# Fitting a nanobody to a cupin surface

A protein surface that mixes exposed hydrophobic side chains with charged ones poses a chemical problem: a binder must cover the first without leaving the second stripped of water and unpaired. The site considered here, on a Pseudomonas mannose-6-phosphate isomerase of the cupin superfamily, was of this kind.

Target sequence: MPGRVHTHDKHVDSRILLGTLTNLQYAVSEVETGAWPLYEAHYHGDRYLKQTTNLLRKTSTRVDLSAGEPARMLAGDSYRIERHTFHEAVPLPGLTTCTLVCMHSPAPGSIKVVGVDGYPDVLSFERSEHPGHLFLRHI

Starting nanobody (VHH): QVQLQESGGGLVQAGGSLRLSCKASGIKVSYARITWYRQAPGKERELVALILPKRTTTTVDSVKGRFTISRDNVQNTVYLEMNNLKPEDTAVYYCNALDWFDDRYYWGQGTQVTVSS

A model of the two together, with the target as the first chain:
């Protein structure tokens, strides 16, 4: 999914299996003069299948955004992102990071992505996969 | 071609101040997340501070209140203002740029900061 700061419509529990990442959570408020445009994810078919083409659509909503303290996560750590919480997981660039993710407790509401001005009103994206057997050789 | 060049490092006494610069070409800092990392000898690089497009910033707890990250879009440069420096801040400091909607990232070559007691 394109973009960096986003929400989920489910709670997300993550455990770091390999590598390191920084989790950032954001306080977000809708403000007409907000600095950031808001996009919504629109899934066509099963959103977890690679062949499904999905869209981010710019909304008329603008937001202000303040970042919380960065939380560094190492292998063996676990963390939770509550549904509808704006966050970003930042791996160390150039280091392979692998996480085990459990998504549960769905609730109504769209998946949202914070964008920037000057980008297209509609962006397409697909999910990518990494073969699990290659990963198992390194655990 | 994207290039990042760090400058402003050096030797400083504990309690002193330095301002690091990350000058970018081939990418606009106004559309990028710029992150400062540091790497002490024998340790992995660690995130120190970041700035998003617009003015949203955050810093890690160990430097909170001492380091400030800022951006000058006209000069296409990101700064790390470091105050009340401590010997444990000694490291090579790197800037990293990532386009907001892209998975491409770029590293600078680093600038050494040495804090003497």
């Amino acid at each position: 999914m394109p973009g960096r700061v986003h929400t989920h419509d489910k709670h997300v529990d993550s455990r770091i299996l390999l590598g390191t990442l920084t989790n950032l959570q954001y306080a977000v408020s809708e403000v007409e003069t907000g600095a950031w445009p808001l996009y919504e994810a629109h899934y066509h078919g099963d959103r977890y299948l690679k062949q499904t083409t999905n869209l981010l659509r710019k909304t008329s909503t603008r937001v202000d955004l303040s970042a919380g303290e960065p939380a560094r996560m190492l292998a063996g750590d676990s963390y939770r992102i509550e549904r509808h919480t704006f966050h970003e997981a930042v791996p160390l660039p150039g280091l392979t990071t692998c996480t085990l993710v459990c998504m549960h407790s769905p609730a109504p509401g769209s998946i949202k992505v914070v964008g920037v001005d000057g980008y297209p009103d509609v962006l397409s994206f697909e999910r990518s996969e990494h073969p699990g057997h290659l990963f198992l050789r390194h655990i | 071609q994207v290039q990042l060049q760090e400058s402003g490092g050096g030797l400083v006494q504990a309690g002193g101040s330095l301002r690091l610069s990350c000058k970018a070409s081939g990418i606009k800092v106004s559309y990028a997340r710029i992150t400062w990392y540091r790497q002490a000898p024998g340790k992995e690089r660690e995130l120190v501070a970041l700035i998003l497009p617009k003015r949203t910033t955050t810093t890690v707890d160990s430097v909170k209140g001492r380091f400030t990250i800022s951006r000058d879009n006209v000069q296409n440069t990101v700064y790390l203002e470091m105050n009340n420096l401590k010997p444990e801040d000694t490291a090579v400091y790197y800037c990293n740029a990532l386009d907001w909607f892209d998975d491409r990232y770029y590293w600078g070559q680093g600038t050494q900061v040495t804090v003497s007691s």

All structures and changes in binding were predicted by computation, and none was checked by measurement. Residues are numbered sequentially along each chain, not by an antibody scheme. Every replacement was made in the binder, and each design was compared with its parent, the best design up to that point.

## 1. T58Y + D99S + D103N

In CDR2, Thr58 lay against target Ala67 and Pro70 and hydrogen-bonded to the Gly68 backbone. In CDR3, Asp99 grazed target Arg4, while Asp103 formed a salt bridge with it. The predicted effect on binding was strongly negative. No reliable pose emerged, but crowding at position 58 and the lost charge pair were plausible causes.

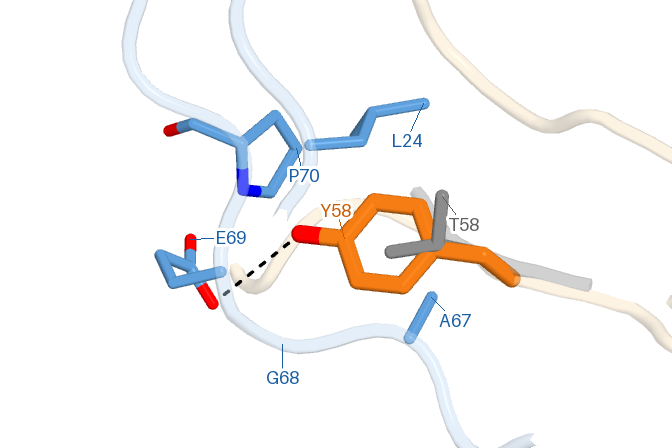
T58Y near target Ala67, Gly68 and Pro70, with the old side chain gray, the new one orange and target residues blue. Only one of the repeated predictions is pictured each time, with dashes for its possible hydrogen bonds; the text counts only contacts that most of the models share.

## 2. K54Y + F101L

Lys54 in CDR2 touched target Ala35 and Trp36 and paired with Asp117; Phe101 in CDR3 rested on target Tyr119. Carrying both replacements, the binder was predicted to bind worse than the parent. In a shifted pose, Tyr54 met target Val5, Trp36, Leu65 and Val114, while Leu101 still reached target Tyr119. Binder Leu52 and Pro53 left target Trp36, which may have outweighed the gains.

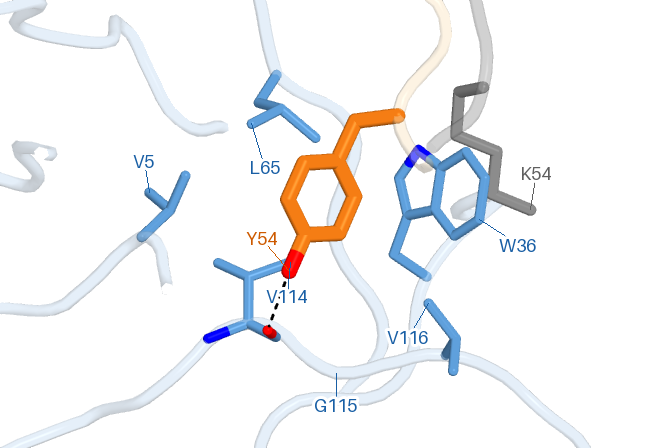
K54Y near target Trp36, Leu65 and Val114, with the old binder laid onto the new pose.

## 3. K28S + D102S

Lys28 in CDR1 made no lasting contact, and Asp102 in CDR3 hydrogen-bonded through its backbone to target Arg4. Set against the parent, this variant showed superior computed binding and was carried forward. Ser28 stayed clear of the target, Ser102 only brushed target Arg4, and framework Trp107 gained contact with target Leu92. These small changes did not clearly explain the improvement.

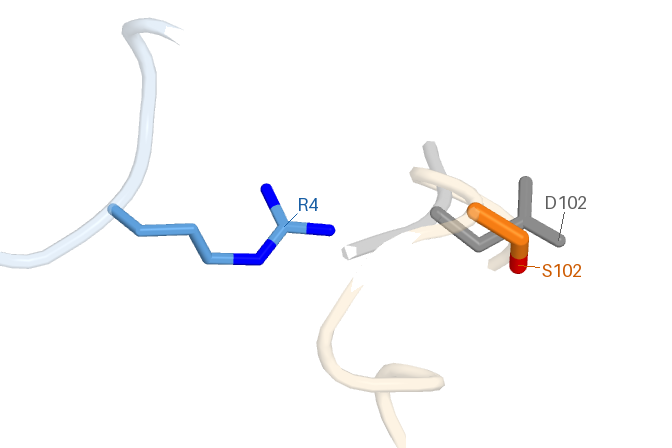
D102S beside target Arg4.

## 4. L98W + W100E

Both CDR3 residues contacted target Arg4, and Trp100 also covered target Trp36 and Val116. The prediction for this pair was that binding went down. Trp98 kept its contact, but Glu100 reached only target Val116. A small, charged side chain probably covered this largely hydrophobic patch poorly, although the added bulk at position 98 may have contributed.

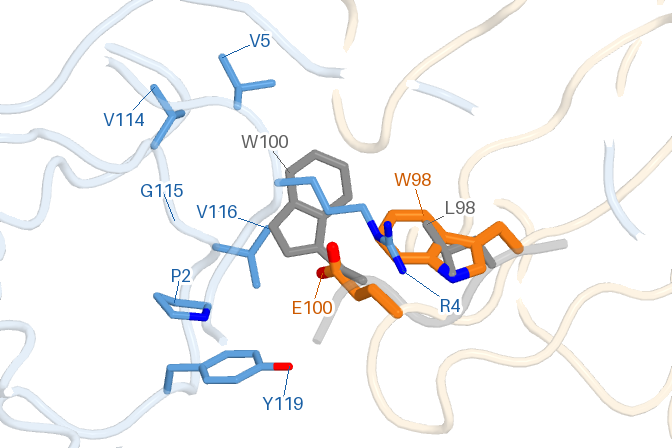
W100E and L98W near target Arg4, Val116 and Tyr119.

## 5. L98R + Y105R

Leu98 lay against target Arg4, and Tyr105, also in CDR3, against target Pro93. By the model's reckoning, the variant was a weaker binder than the parent. Arg98 bonded to the backbone of target Gly3 and paired with Glu88, but Arg105 merely skimmed target Pro91 and Pro93. The new polar contacts apparently failed to repay the lost packing.

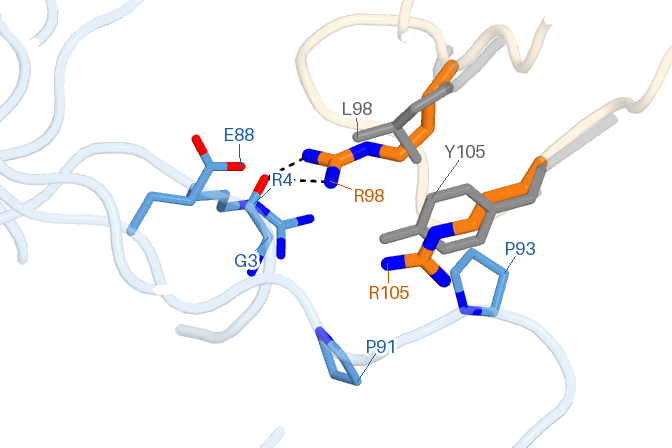
L98R and Y105R near target Gly3, Arg4, Glu88 and Pro93.

## 6. R33H + I34T + R55N

Arg33 in CDR1 formed a salt bridge with target Glu88 and touched Val90; binder Ile34 and Arg55 had no steady partners across the interface. The change tightened the binder's predicted hold, and this design became the parent. His33 hydrogen-bonded to target Glu88 and touched Arg4. Elsewhere, the Trp100 backbone bonded to target Tyr119, and Tyr105 to the backbone of target Gly94. CDR3 may have settled better, but no single replacement could be credited.

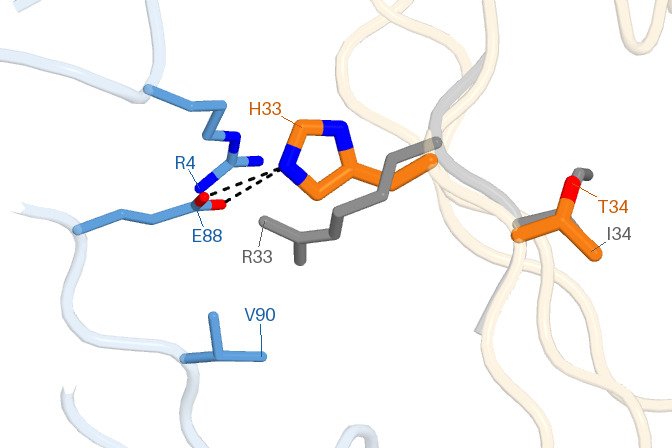
R33H and I34T with target Arg4, Glu88 and Val90.

## 7. T59A + Y105D

Thr59 in CDR2 grazed target Glu69 and Pro70, whereas Tyr105 engaged target Pro93 and Gly94. The computed effect on binding was negative. Ala59 remained peripheral, Asp105 made no stable contact, and binder Asn96 and Trp107 each lost a contact with the same target loop. Removing the ring probably loosened this cluster.

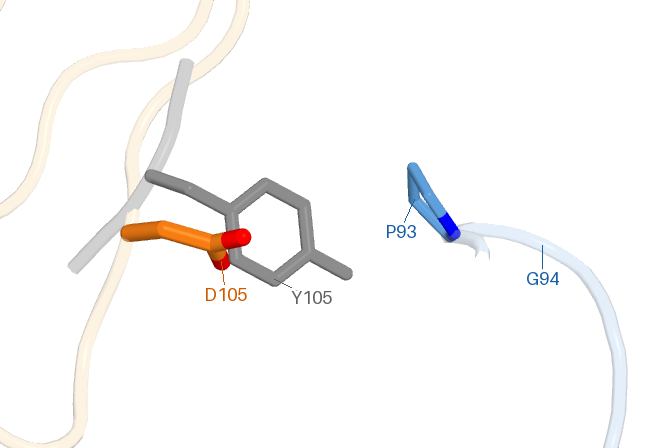
Y105D near target Pro93 and Gly94.

## 8. K54Y + L98E

Lys54 contacted target Ala35, Trp36 and Asp117, and Leu98 leaned on target Arg4. With these replacements, the binder was expected to bind far worse than the parent. It adopted a different pose, with Tyr54 against target Tyr26 and Leu65 and Glu98 salt-bridged to target Arg4. That charge pair seemingly could not compensate for the rearranged interface.

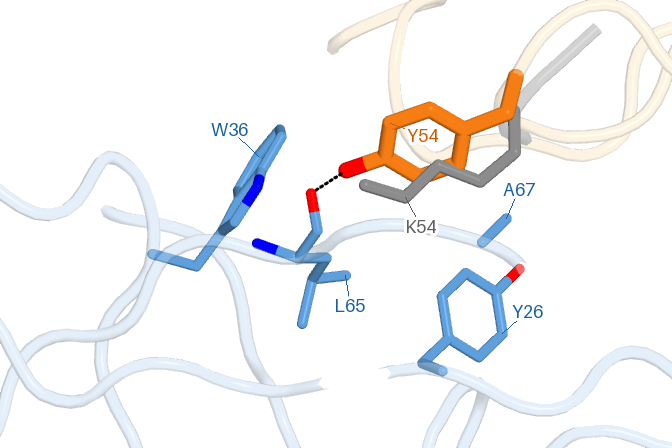
K54Y near target Tyr26, Trp36 and Leu65, with the old binder laid onto the new pose.

## 9. Y31F + K54G + Y105W

Tyr31 in CDR1 touched target Val116, Lys54 spanned target Ala35, Trp36 and Asp117, and Tyr105 held target Pro93 and Gly94. Compared with the parent, the variant had far inferior modelled binding. Phe31 and Trp105 kept their neighbours, though the hydrogen bond to target Gly94 disappeared. Gly54 scarcely reached target Trp36, and binder Trp100 lost it, suggesting that uncovering this ring was costly.

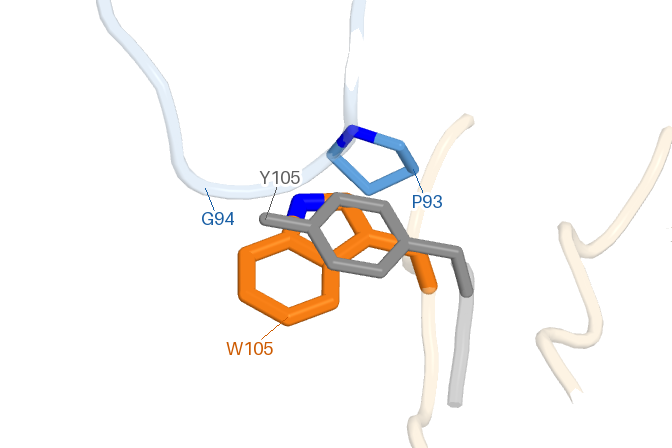
Y105W beside target Pro93 and Gly94.

## 10. L50H + Y105K

Leu50 in CDR2 lightly touched target Leu24 and Tyr26, and Tyr105 engaged target Pro93 and Gly94. Here the prediction was that binding fell sharply. The pose changed, leaving His50 against target Pro93 and Lys105 without a steady partner. Either a polar group facing hydrophobic strands or the loss of tyrosine packing could have displaced the binder.

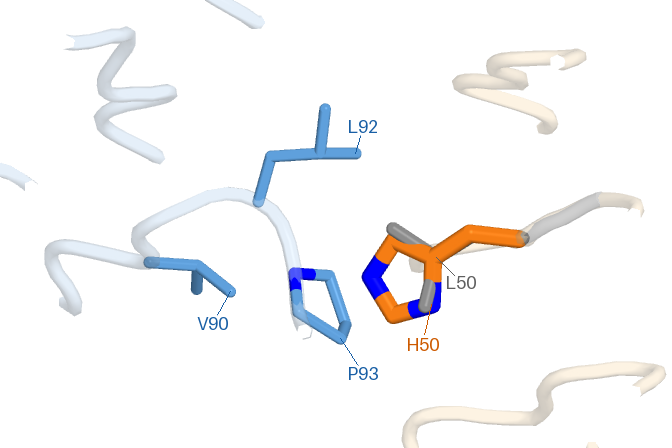
L50H near target Val90, Leu92 and Pro93, with the old binder laid onto the new pose.

## 11. K54A + W100Y

Lys54 touched target Ala35 and Trp36 and paired with Asp117; Trp100 contacted target Arg4, Trp36, Gly115, Val116 and Tyr119. The model judged the variant about as good a binder as the parent, which was retained. Ala54 still touched target Trp36, and Tyr100 lay against target Arg4, Val116 and Tyr119. The salt bridge thus appeared dispensable and another aromatic ring acceptable, unless opposing effects cancelled.

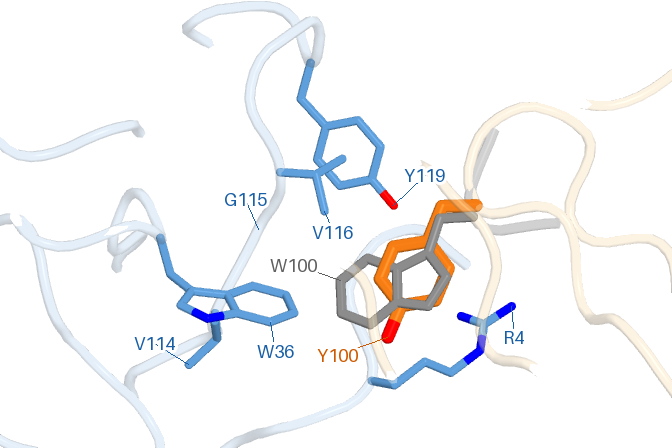
W100Y among target Arg4, Trp36, Val116 and Tyr119.

## 12. L52I + T56A + N96L

In CDR2, Leu52 touched target Tyr26 and Trp36, while Thr56 lay along target Leu65 and Ser66, bonding to the former's backbone. Asn96 in CDR3 met target Pro93. The change greatly loosened the predicted hold. Ile52 and Ala56 contacted only target Trp36, while Leu96 kept its partner. Reduced coverage of the target strands was a likely cause.

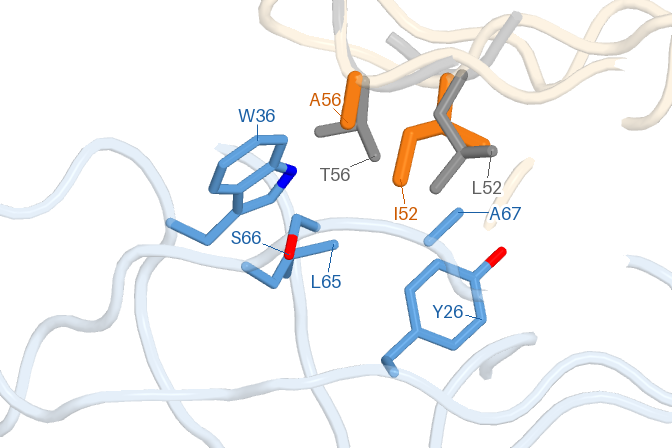
T56A and L52I near target Tyr26, Trp36, Leu65 and Ser66.

## 13. Y31H + P53M + T59L

Tyr31 touched target Val116, Pro53 in CDR2 sat against target Trp36 and Val116, and Thr59 brushed target Glu69 and Pro70. The modelled effect on binding was strongly negative. The binder could not be placed with confidence, so new contacts were unknown. Proline restricts the backbone, and its removal may have unsettled CDR2.

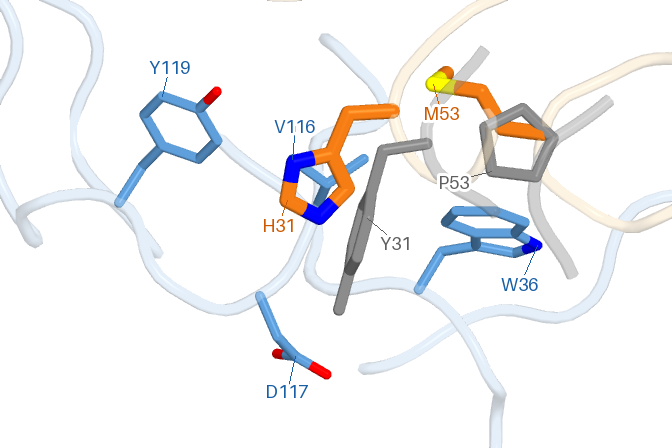
P53M and Y31H near target Trp36, Val116 and Tyr119.

## 14. P53W + T58Q

Pro53 contacted target Trp36 and Val116, and Thr58 engaged target Ala67, Gly68 and Pro70. Carrying this pair, the binder was predicted to bind far worse than the parent. Again no dependable pose resulted. Both replacements enlarged compact residues, so crowding was plausible, though their effects could not be separated.

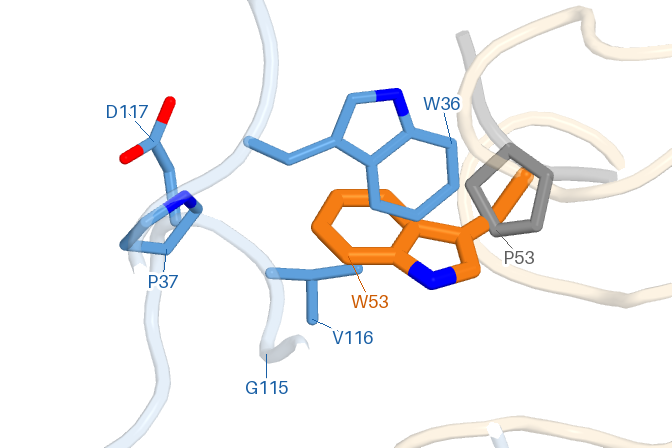
P53W near target Trp36 and Val116, with the variant laid onto the earlier design's pose.

## 15. L50S + K54R + Y105N

Leu50 grazed target Leu24 and Tyr26, Lys54 met target Ala35, Trp36 and Asp117, and Tyr105 held target Pro93 and Gly94. Against the parent, the variant's computed binding was far inferior, and its pose was uncertain. Arginine preserved the charge, so the two small polar substitutes were reasonable, but unproven, suspects.

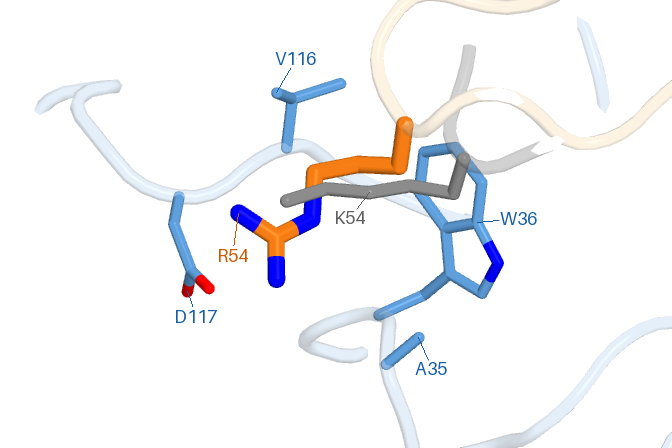
K54R near target Ala35, Trp36 and Asp117.

## 16. H33R + T56V

His33 touched target Arg4 and hydrogen-bonded to Glu88; Thr56 contacted target Leu65 and Ser66. The call from the model was that binding went up, and this design became the parent. Arg33 regained its salt bridge to target Glu88 and contact with Val90. Val56 gave up a hydrogen bond but nestled against target Trp36, Leu65, Ser66 and Ala67. Exchanging hydroxyl for methyl probably suited that patch, although neither replacement was tested alone. Binder Lys54 also lost its salt bridge.

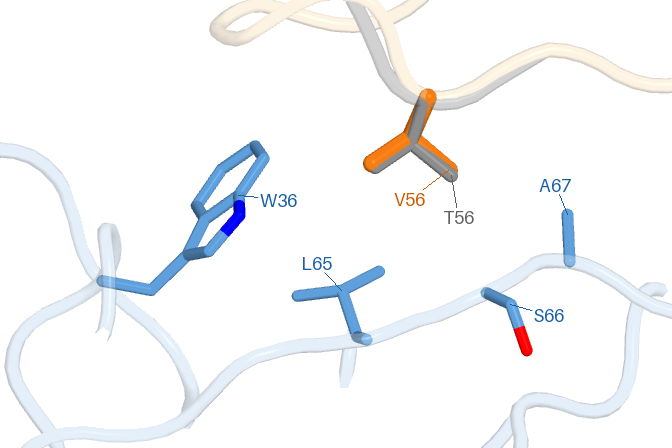
T56V among target Trp36, Leu65, Ser66 and Ala67.

## 17. P53W + T57V + N96V

Pro53 rested on target Trp36, Thr57 in CDR2 skimmed target Ala67, and Asn96 touched target Pro93. By the model's estimate, the variant was a much weaker binder than the parent. Both valines kept their neighbours, but Trp53 met target Val116 instead, and binder Thr58 lost its bond to target Gly68. The large ring may have pushed CDR2 out of place.

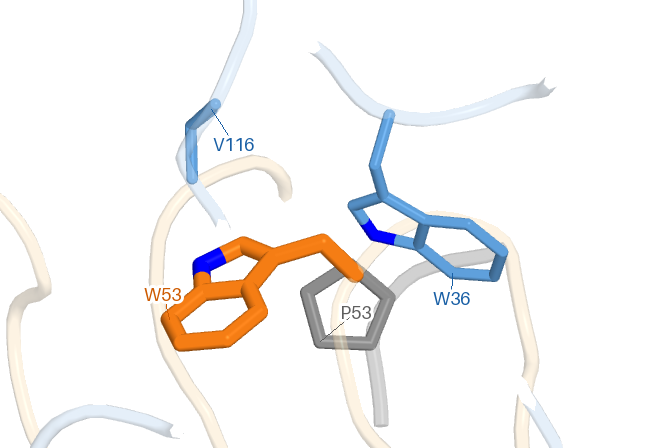
P53W beside target Trp36 and Val116.

## 18. V56I + F101Q

Val56 touched target Trp36 and Leu65 through Ala67, while Phe101 covered target Val116, Gly118 and Tyr119. The change loosened the predicted hold. Ile56 lost target Trp36, Gln101 only grazed target Tyr119, and binder Trp100 lost target Arg4 and Gly115. Poorer packing in either loop could have been responsible.

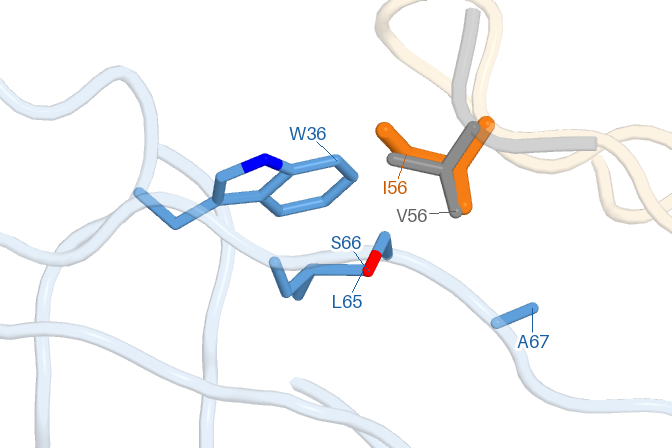
V56I near target Trp36, Leu65, Ser66 and Ala67.

## What the predictions favored

Design 16 was the best overall, with a confidently modelled interface and far better predicted binding than the start. It carried K28S + I34T + R55N + T56V + D102S, position 33 having returned to arginine.

Final sequence: QVQLQESGGGLVQAGGSLRLSCKASGISVSYARTTWYRQAPGKERELVALILPKNVTTTVDSVKGRFTISRDNVQNTVYLEMNNLKPEDTAVYYCNALDWFSDRYYWGQGTQVTVSS

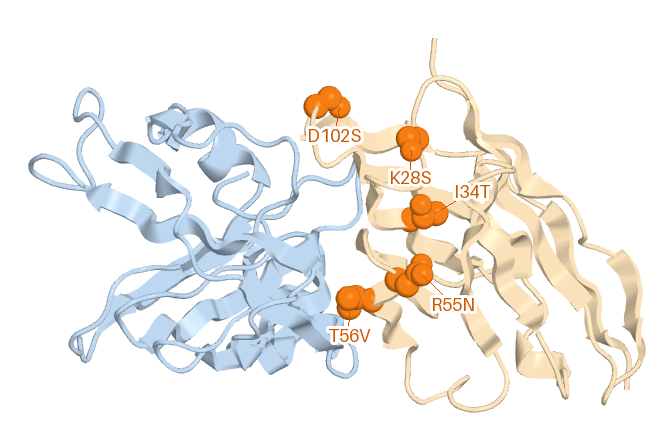
The final complex, with the target pale blue, the binder pale orange and side chains that differ from the start as orange spheres.

Because replacements came in groups, preferences at single positions remained inferences. In CDR2, the predictions favored close, mostly nonpolar packing: Leu50 and Leu52 over target Leu24 and Tyr26, Pro53 and Val56 against target Trp36, and Thr58 bonded to the backbone of target Gly68. In CDR3 they favored aromatic rings, with tryptophan or tyrosine at 100 and Phe101 on the target loop around Val116, and Tyr105 on target Pro93. Framework Tyr37, Leu47 and Trp107 extended the covered surface.

Target Arg4 was partnered by binder Leu98 and Asp103, and target Glu88 by arginine or histidine at 33. At binder position 54, contact with target Trp36 seemed more useful than the salt bridge. The predictions disfavored designs with larger residues at 53 or 58, charged or small polar substitutes for the CDR3 aromatics, or new salt bridges gained at the expense of existing packing.